# Mutations in a minibinder against staphylococcal superantigen-like 5

The target was staphylococcal superantigen-like 5 from Staphylococcus aureus.

Target sequence: SEHKAKYENVTKDIFDLRDYYSGASKELKNVTGYRYSKGGKHYLIFDKNRKFTRVQIFGKDIERFKARKNPGLDIFVVKEAENRNGTVFSYGGVTKKNQDAYYDYINAPRFQIKRDEGDGIATYGRVHYIYKEEISLKELDFKLRQYLIQNFDLYKKFPKDSKIKVIMKDGGYYTFELNKKLQTNRMSDVIDGRNIEKIEANIR

Starting binder sequence: MEKVDEYFVLDPLENGKLIQRITYVERKGSASKIYKNAKTGKIEVHPITKEQYEANKNFFIRLYFLR

Predicted structure:
Amino acid sequence: SEHKAKYENVTKDIFDLRDYYSGASKELKNVTGYRYSKGGKHYLIFDKNRKFTRVQIFGKDIERFKARKNPGLDIFVVKEAENRNGTVFSYGGVTKKNQDAYYDYINAPRFQIKRDEGDGIATYGRVHYIYKEEISLKELDFKLRQYLIQNFDLYKKFPKDSKIKVIMKDGGYYTFELNKKLQTNRMSDVIDGRNIEKIEANIR
Amino acid sequence: MEKVDEYFVLDPLENGKLIQRITYVERKGSASKIYKNAKTGKIEVHPITKEQYEANKNFFIRLYFLR
């Protein structure tokens, strides 16, 4: 019984990860967020054509968006929940407004995907076009994992210590551990898309 | 950098040592298969068709990445 329960939990965790990262996302551009705080939690409420999106914000976003009214924001939305009134709940993903008419990319880092099978190393590489000067870790993590699910069978089996590393031109980096969801408080983190040097995925 | 649109590399190992690197590259409708001998460093470049590139890519991804 205990042995069976451990196996079932691992399978459920993989299914939950694949389900989340295979889901739809939505981008709202140039919207106004109204600040709201309750119970020690901090939110921005967005109203577009009487459709509401409630975004919980974390970290530096708490001070950054302290004003009651915050115009000129872009939001990368992934539905975490929806209430009976149709309000969508999401975490982070808030940036300043990027240019509306992105006809060309602003950065083109290489995205390199590796698998080590013991008897060989397989590497696939392509360009990953970046269109946003300010981009959230939420958006990067979500889009990169979705690509890996769609094209490289991420989460068909347990990912072990598989990870994505986003390497910046200044030598800093950000790591996404693929055996768990991006930590909720990191979903408010933003970086300069122009400064991404390369992206590496190691899939076990 | 945009010089190479897409590539894939096989680094076969024998007893943990690289024997020959095989690289497929594609750029603006032109494709090549590149061999690099790990012992001698000799490089052989073989032009291939777009159809050959795509077939090898599909086989490569299915064999090494898909489960």

All structures and binding outcomes described here were computed, not measured.

## Mutations to Trp1, Tyr9 and Asn13

Our model suggested that tryptophan in place of Met1, tyrosine in place of Val9 and asparagine in place of Leu13 greatly hindered recognition of the target. In the starting binder, Val9 and Leu13 formed backbone hydrogen bonds with target Thr123 and Asp119, respectively, while Met1 made no lasting contact. The mutant could not be placed reliably, and the starting design remained the incumbent, the best so far.

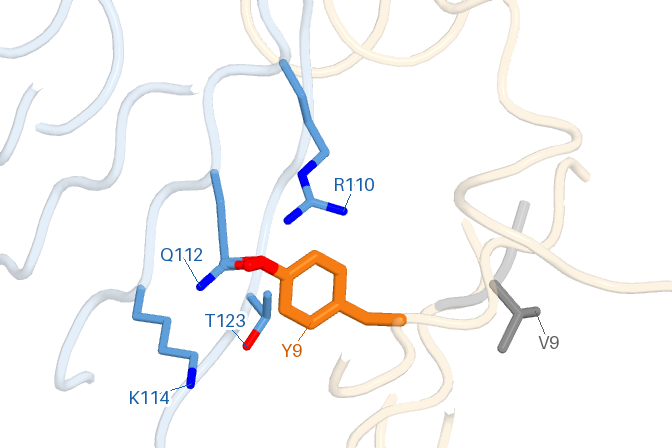
Tyrosine (orange) in place of Val9 (gray, incumbent superposed on the new pose), with target Arg110, Gln112, Lys114 and Thr123 (blue). Here and below, any dashes link polar atoms that lie close in one sampled model; the text follows the consensus of the predictions, so the two can differ.

## Mutation to Arg66

With arginine in place of Leu66, the target was predicted to find the binder an essentially unchanged partner. Leucine had rested against target Phe152 and Asp153. Arginine lost the Phe152 contact but formed a salt bridge to Asp153 and hydrogen bonds to the backbone of target Gln150 and Asn151. Polar gains may have offset lost hydrophobic packing, and leucine was kept.

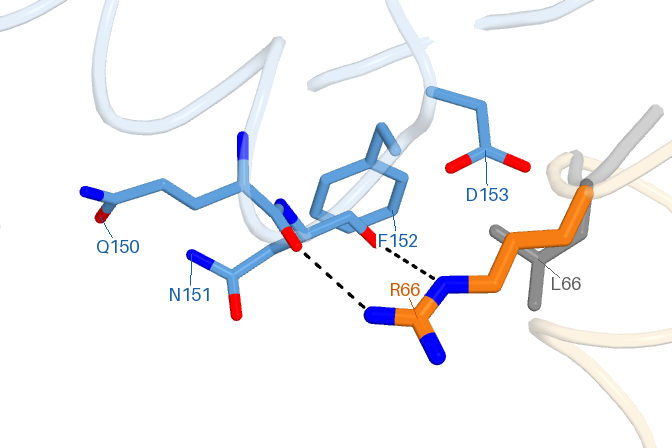
Arginine in place of Leu66, with target Gln150, Asn151, Phe152 and Asp153.

## Mutations to Glu11 and Phe66

Relative to the incumbent, glutamate in place of Asp11 and phenylalanine in place of Leu66 sharply lowered predicted affinity. Both enlarged interface residues, Asp11 having paired with the backbone of target Ile121. No dependable complex emerged to separate their effects, and neither was retained.

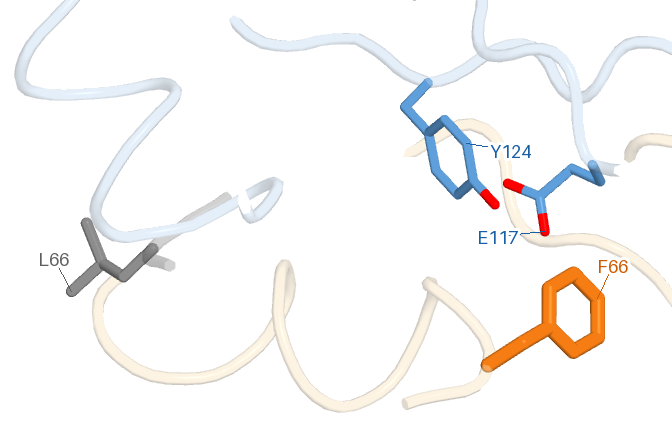
Phenylalanine in place of Leu66, incumbent superposed, with target Glu117 and Tyr124.

## Mutations to Asp37 and Leu61

Modelling suggested that aspartate in place of Asn37 and leucine in place of Ile61 severely hindered recognition. Asn37 had no stable target contact, whereas Ile61, on the binder's helix, lay against target Tyr124 and Phe152. Altered branching might have disturbed that fit, but this discarded mutant gave no reliable pose to inspect.

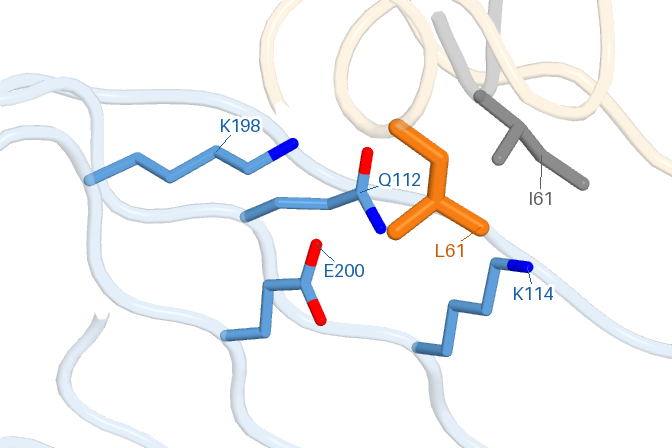
Leucine in place of Ile61, incumbent superposed, with target Gln112, Lys114, Lys198 and Glu200.

## Mutations to Thr9, Ile12 and Leu61

Threonine in place of Val9, isoleucine in place of Pro12 and leucine in place of Ile61 were predicted to make the binder a far looser partner. Pro12 had only grazed target Asp119 and Gly120. With the pairing strand and helix both altered and the pose uncertain, the cause was unresolved. The incumbent stood.

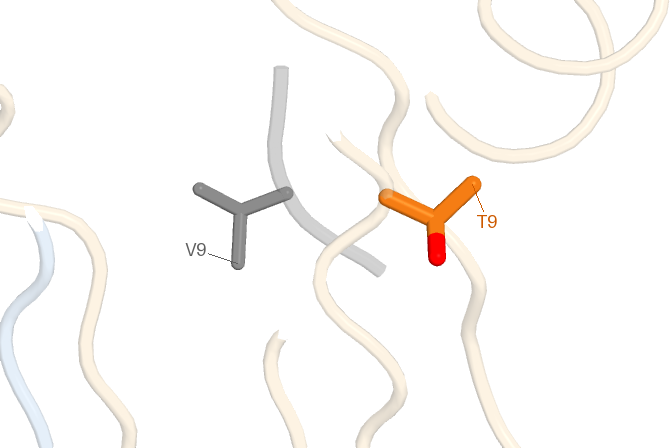
Threonine in place of Val9, incumbent superposed, with no target residue near enough to draw.

## Mutation to Ile65

Against the incumbent, isoleucine in place of Phe65 greatly lowered predicted affinity. The ring had nestled among target Ile113, Lys114, Arg115, Ala122 and Phe152. The mutant lacked a convincing pose and was dropped; a shorter, branched side chain probably could not fill this site.

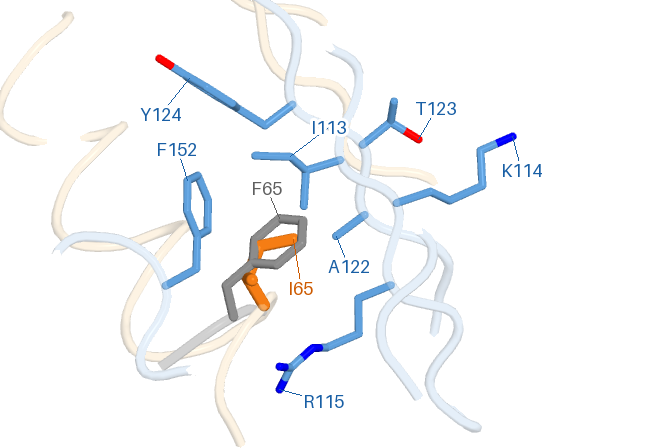
Isoleucine in place of Phe65, with target Ile113, Lys114, Arg115, Ala122 and Phe152.

## Mutations to Glu5 and Pro66

Our model suggested that glutamate in place of Asp5 and proline in place of Leu66 strongly hindered recognition. Asp5 had merely brushed target Arg126 and Val127. Proline may have constrained the backbone beside binder Phe65, although no trustworthy complex supported this. Neither mutation was kept.

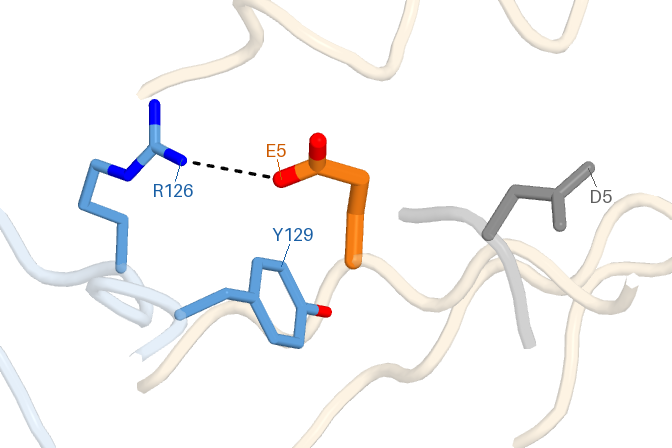
Glutamate in place of Asp5, incumbent superposed, with target Arg126 and Tyr129.

## Mutations to Ser9, Gln11 and Lys35

With serine in place of Val9, glutamine in place of Asp11 and lysine in place of Tyr35, the binder was predicted to be a much looser partner. Val9 and Asp11 had paired with the target's strand, while Tyr35 had no persistent target contact. The binding geometry became uncertain, and the combination was set aside.

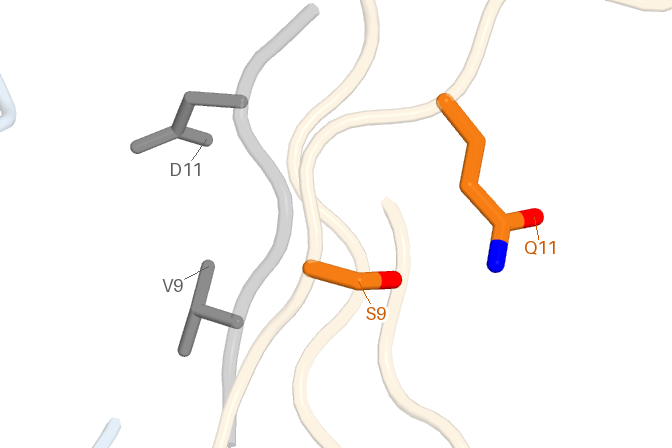
Serine in place of Val9 and glutamine in place of Asp11, incumbent superposed, with no target residue nearby.

## Mutations to Gln64, Val65 and Gln67

Glutamine in place of Tyr64, valine in place of Phe65 and glutamine in place of Arg67 took predicted affinity far below the incumbent's. Tyr64 had contacted target Ala122, and Arg67 target Lys156 and Lys157. The rejected mutant had no credible pose, consistent with the earlier loss of the Phe65 ring, though any of the mutations could have contributed.

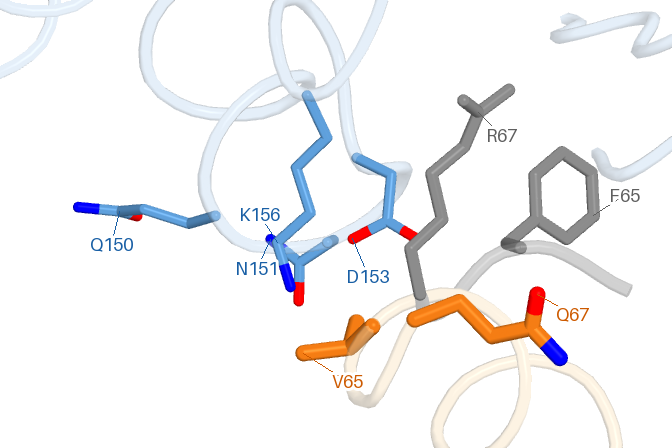
Valine in place of Phe65 and glutamine in place of Arg67, incumbent superposed, with target Gln150, Asn151, Asp153 and Lys156.

## Mutations to Ile1 and Trp67

The model indicated that isoleucine in place of Met1 and tryptophan in place of Arg67 greatly impaired recognition. Despite lying near positively charged target Arg115 and Lys157, Arg67 had hydrogen-bonded to the backbone of target Arg204. Losing that bond may have mattered, but the mutant could not be positioned reliably and was not retained.

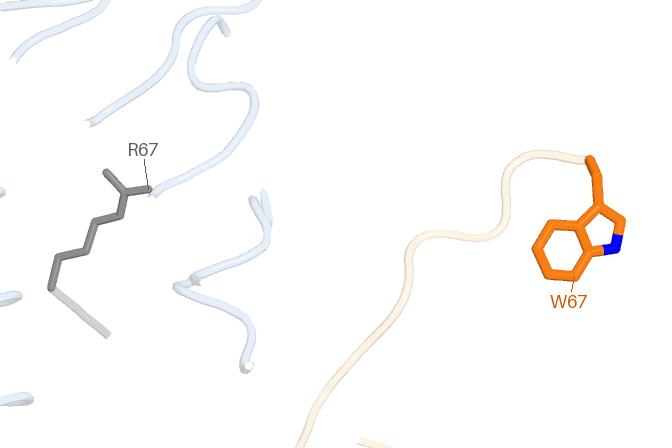
Tryptophan in place of Arg67, incumbent superposed, with no target residue nearby.

## Mutations to Thr29 and Ala56

Given threonine in place of Gly29 and alanine in place of Asn56, the binder was expected to be a far looser partner. Neither original residue had engaged the target consistently, so contacts did not explain the loss of a defined pose. The incumbent stayed.

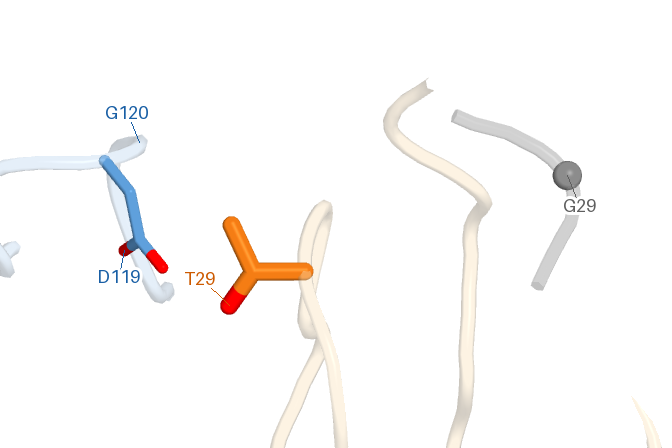
Threonine in place of Gly29, incumbent superposed, with target Asp119 and Gly120.

## Mutation to Ser9

With the incumbent as the baseline, serine in place of Val9 greatly raised predicted affinity. Backbone pairing with target Thr123 persisted, while binder Leu10 gained packing against target Ala122, and binder Tyr64 against target Glu117. The smaller side chain may have let the surfaces settle together, a benefit apparently overridden earlier by its companion mutations. This mutant became the incumbent.

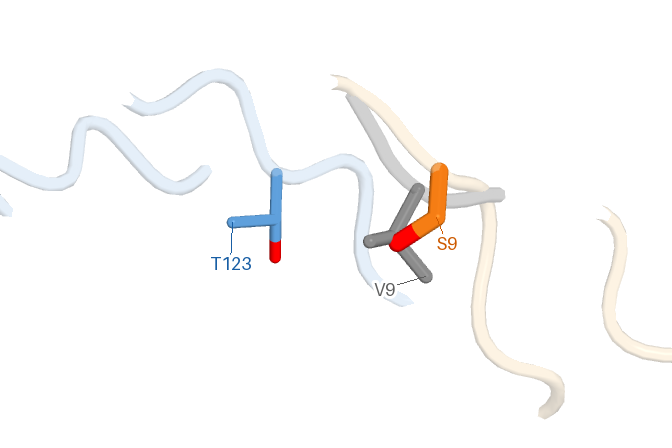
Serine in place of Val9, with target Thr123.

## Mutations to Phe10 and Met60

Our model suggested that phenylalanine in place of Leu10 and methionine in place of Phe60 scarcely affected recognition. Phe10 extended leucine's contacts to target Asp119 and Ile121. However, Met60 only skimmed target Ala122 and Thr123, where the ring had packed, and binder Ile61 lost contact with target Tyr124 and Phe152. Gains and losses plausibly cancelled, and neither mutation was adopted.

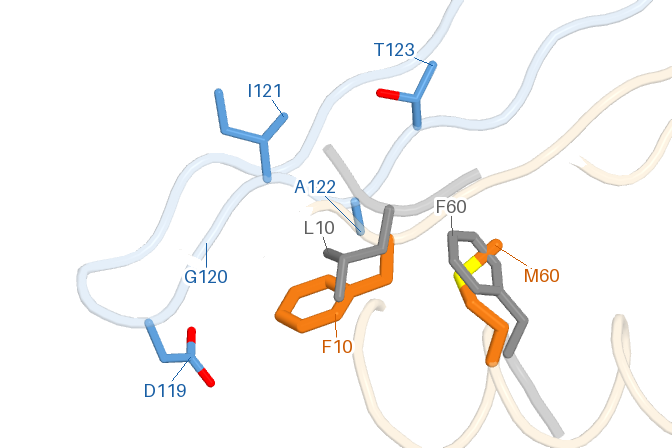
Phenylalanine in place of Leu10 and methionine in place of Phe60, with target Asp119 through Thr123.

## Mutation to Ile18

With isoleucine in place of Leu18, the modelled binder was probably a looser partner. Neither residue held a target contact, and a new hydrogen bond from the backbone of binder Val4 to target Arg110 did not explain a decline. The incumbent was unchanged.

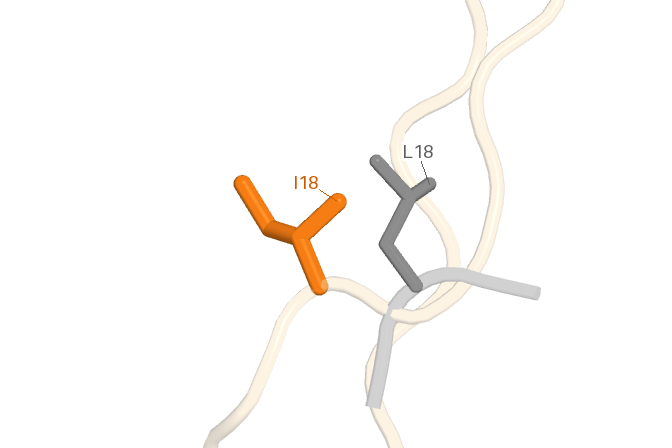
Isoleucine in place of Leu18, with no target residue nearby.

## Mutations to Gln11, Lys13 and Gly20

Compared with the incumbent, glutamine in place of Asp11, lysine in place of Leu13 and glycine in place of Gln20 slightly raised predicted affinity. Lys13 kept leucine's packing against target Gly120 and Ile121, adding a salt bridge to target Asp116 and hydrogen bonds to the backbone of target Glu117 and Asp119. Gln11 preserved the pairing with Ile121 and Gly20 made no lasting contact, while binder Asp5 lost its backbone bond to target Val127. A more positive binder may have suited this acidic turn, although no mutation was isolated. All three were carried forward.

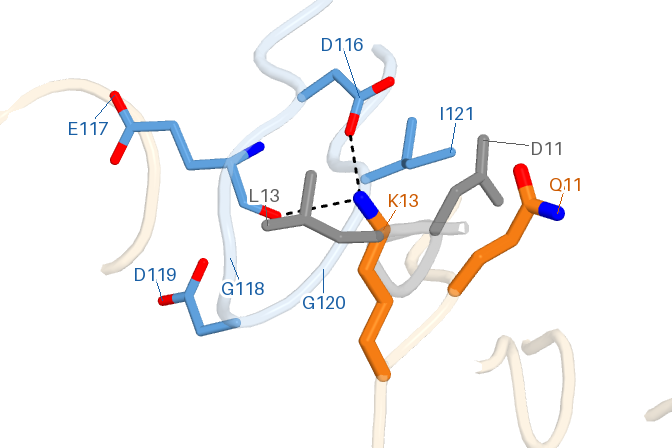
Lysine in place of Leu13 and glutamine in place of Asp11, parent superposed, with target Asp116 through Ile121.

## Mutations to Ile18 and Lys63

Modelling suggested that isoleucine in place of Leu18 and lysine in place of Leu63 enhanced recognition. Ile18 touched target Ile121 less than leucine had, and position 63 had no stable target contact either way. Nearby, the backbones of binder Phe65 and Arg67 gained hydrogen bonds to target Arg115 and Asp153, respectively. Lysine may have suited an exposed helical position, but it was never tested alone, and Ile18 now had a different background. Both were kept.

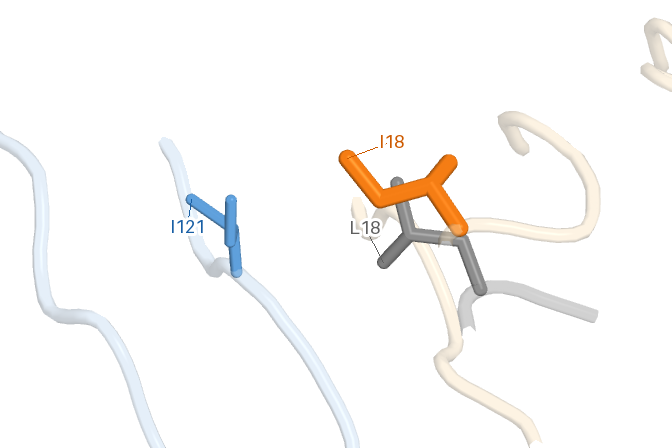
Isoleucine in place of Leu18, with target Ile121.

## Mutations to Ile35, Asp37 and Leu61

Isoleucine in place of Tyr35, aspartate in place of Asn37 and leucine in place of Ile61 were predicted to give the target a far looser partner. Of the replaced residues, only Ile61 had a steady contact, with target Tyr124. Like every mutant containing Leu61, this one had no reliable pose, implicating that mutation without isolating it. It was discarded.

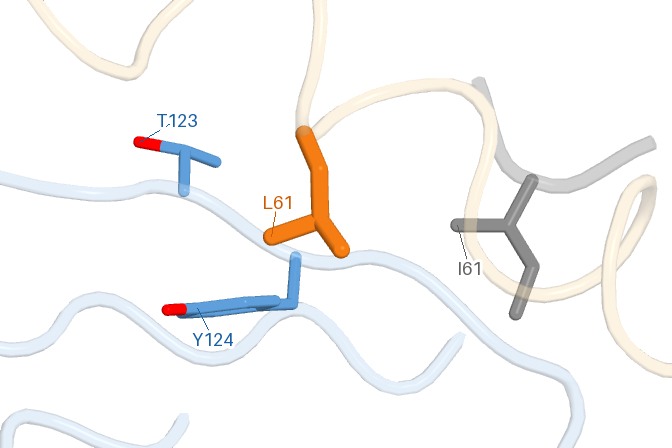
Leucine in place of Ile61, incumbent superposed, with target Thr123 and Tyr124.

## The final design and the target's preferences

The best design carried Ser9, Gln11, Lys13, Ile18, Gly20 and Lys63. Its interface was modelled with confidence, and its predicted binding far exceeded the starting design's.

Final binder sequence: MEKVDEYFSLQPKENGKIIGRITYVERKGSASKIYKNAKTGKIEVHPITKEQYEANKNFFIRKYFLR

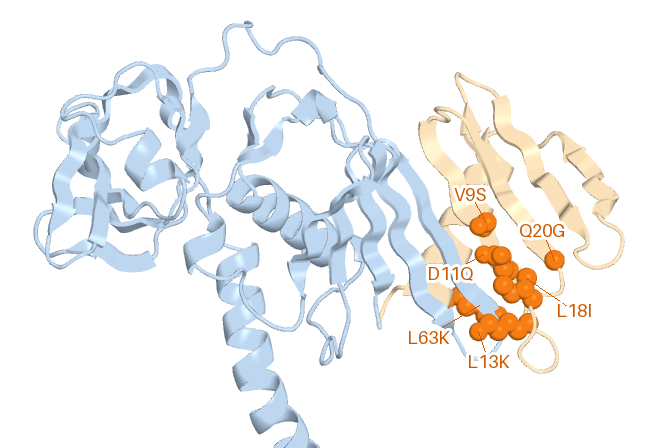
The final complex, with the target pale blue, the binder pale orange and mutated side chains as orange spheres.

The predictions favored a binder strand and adjoining loop whose backbone at positions 7, 9, 11 and 13 paired with target Gly125, Thr123, Ile121 and Asp119. A small serine at position 9 was the only gain traced to a single mutation. Neutral Gln11, Lys13 facing target Asp116, and Lys63 were favored only within combinations.

On the binder's helix, the predictions favored an aromatic ring at position 65 against target Ile113, Ala122 and Phe152, accompanied by hydrophobic packing from Phe60, Ile61 and Tyr64. Position 66 accepted leucine or arginine. The predictions argued against smaller branched residues at position 65 and, less certainly, against leucine at position 61 or replacing binder Tyr35, Asn37 or Arg67.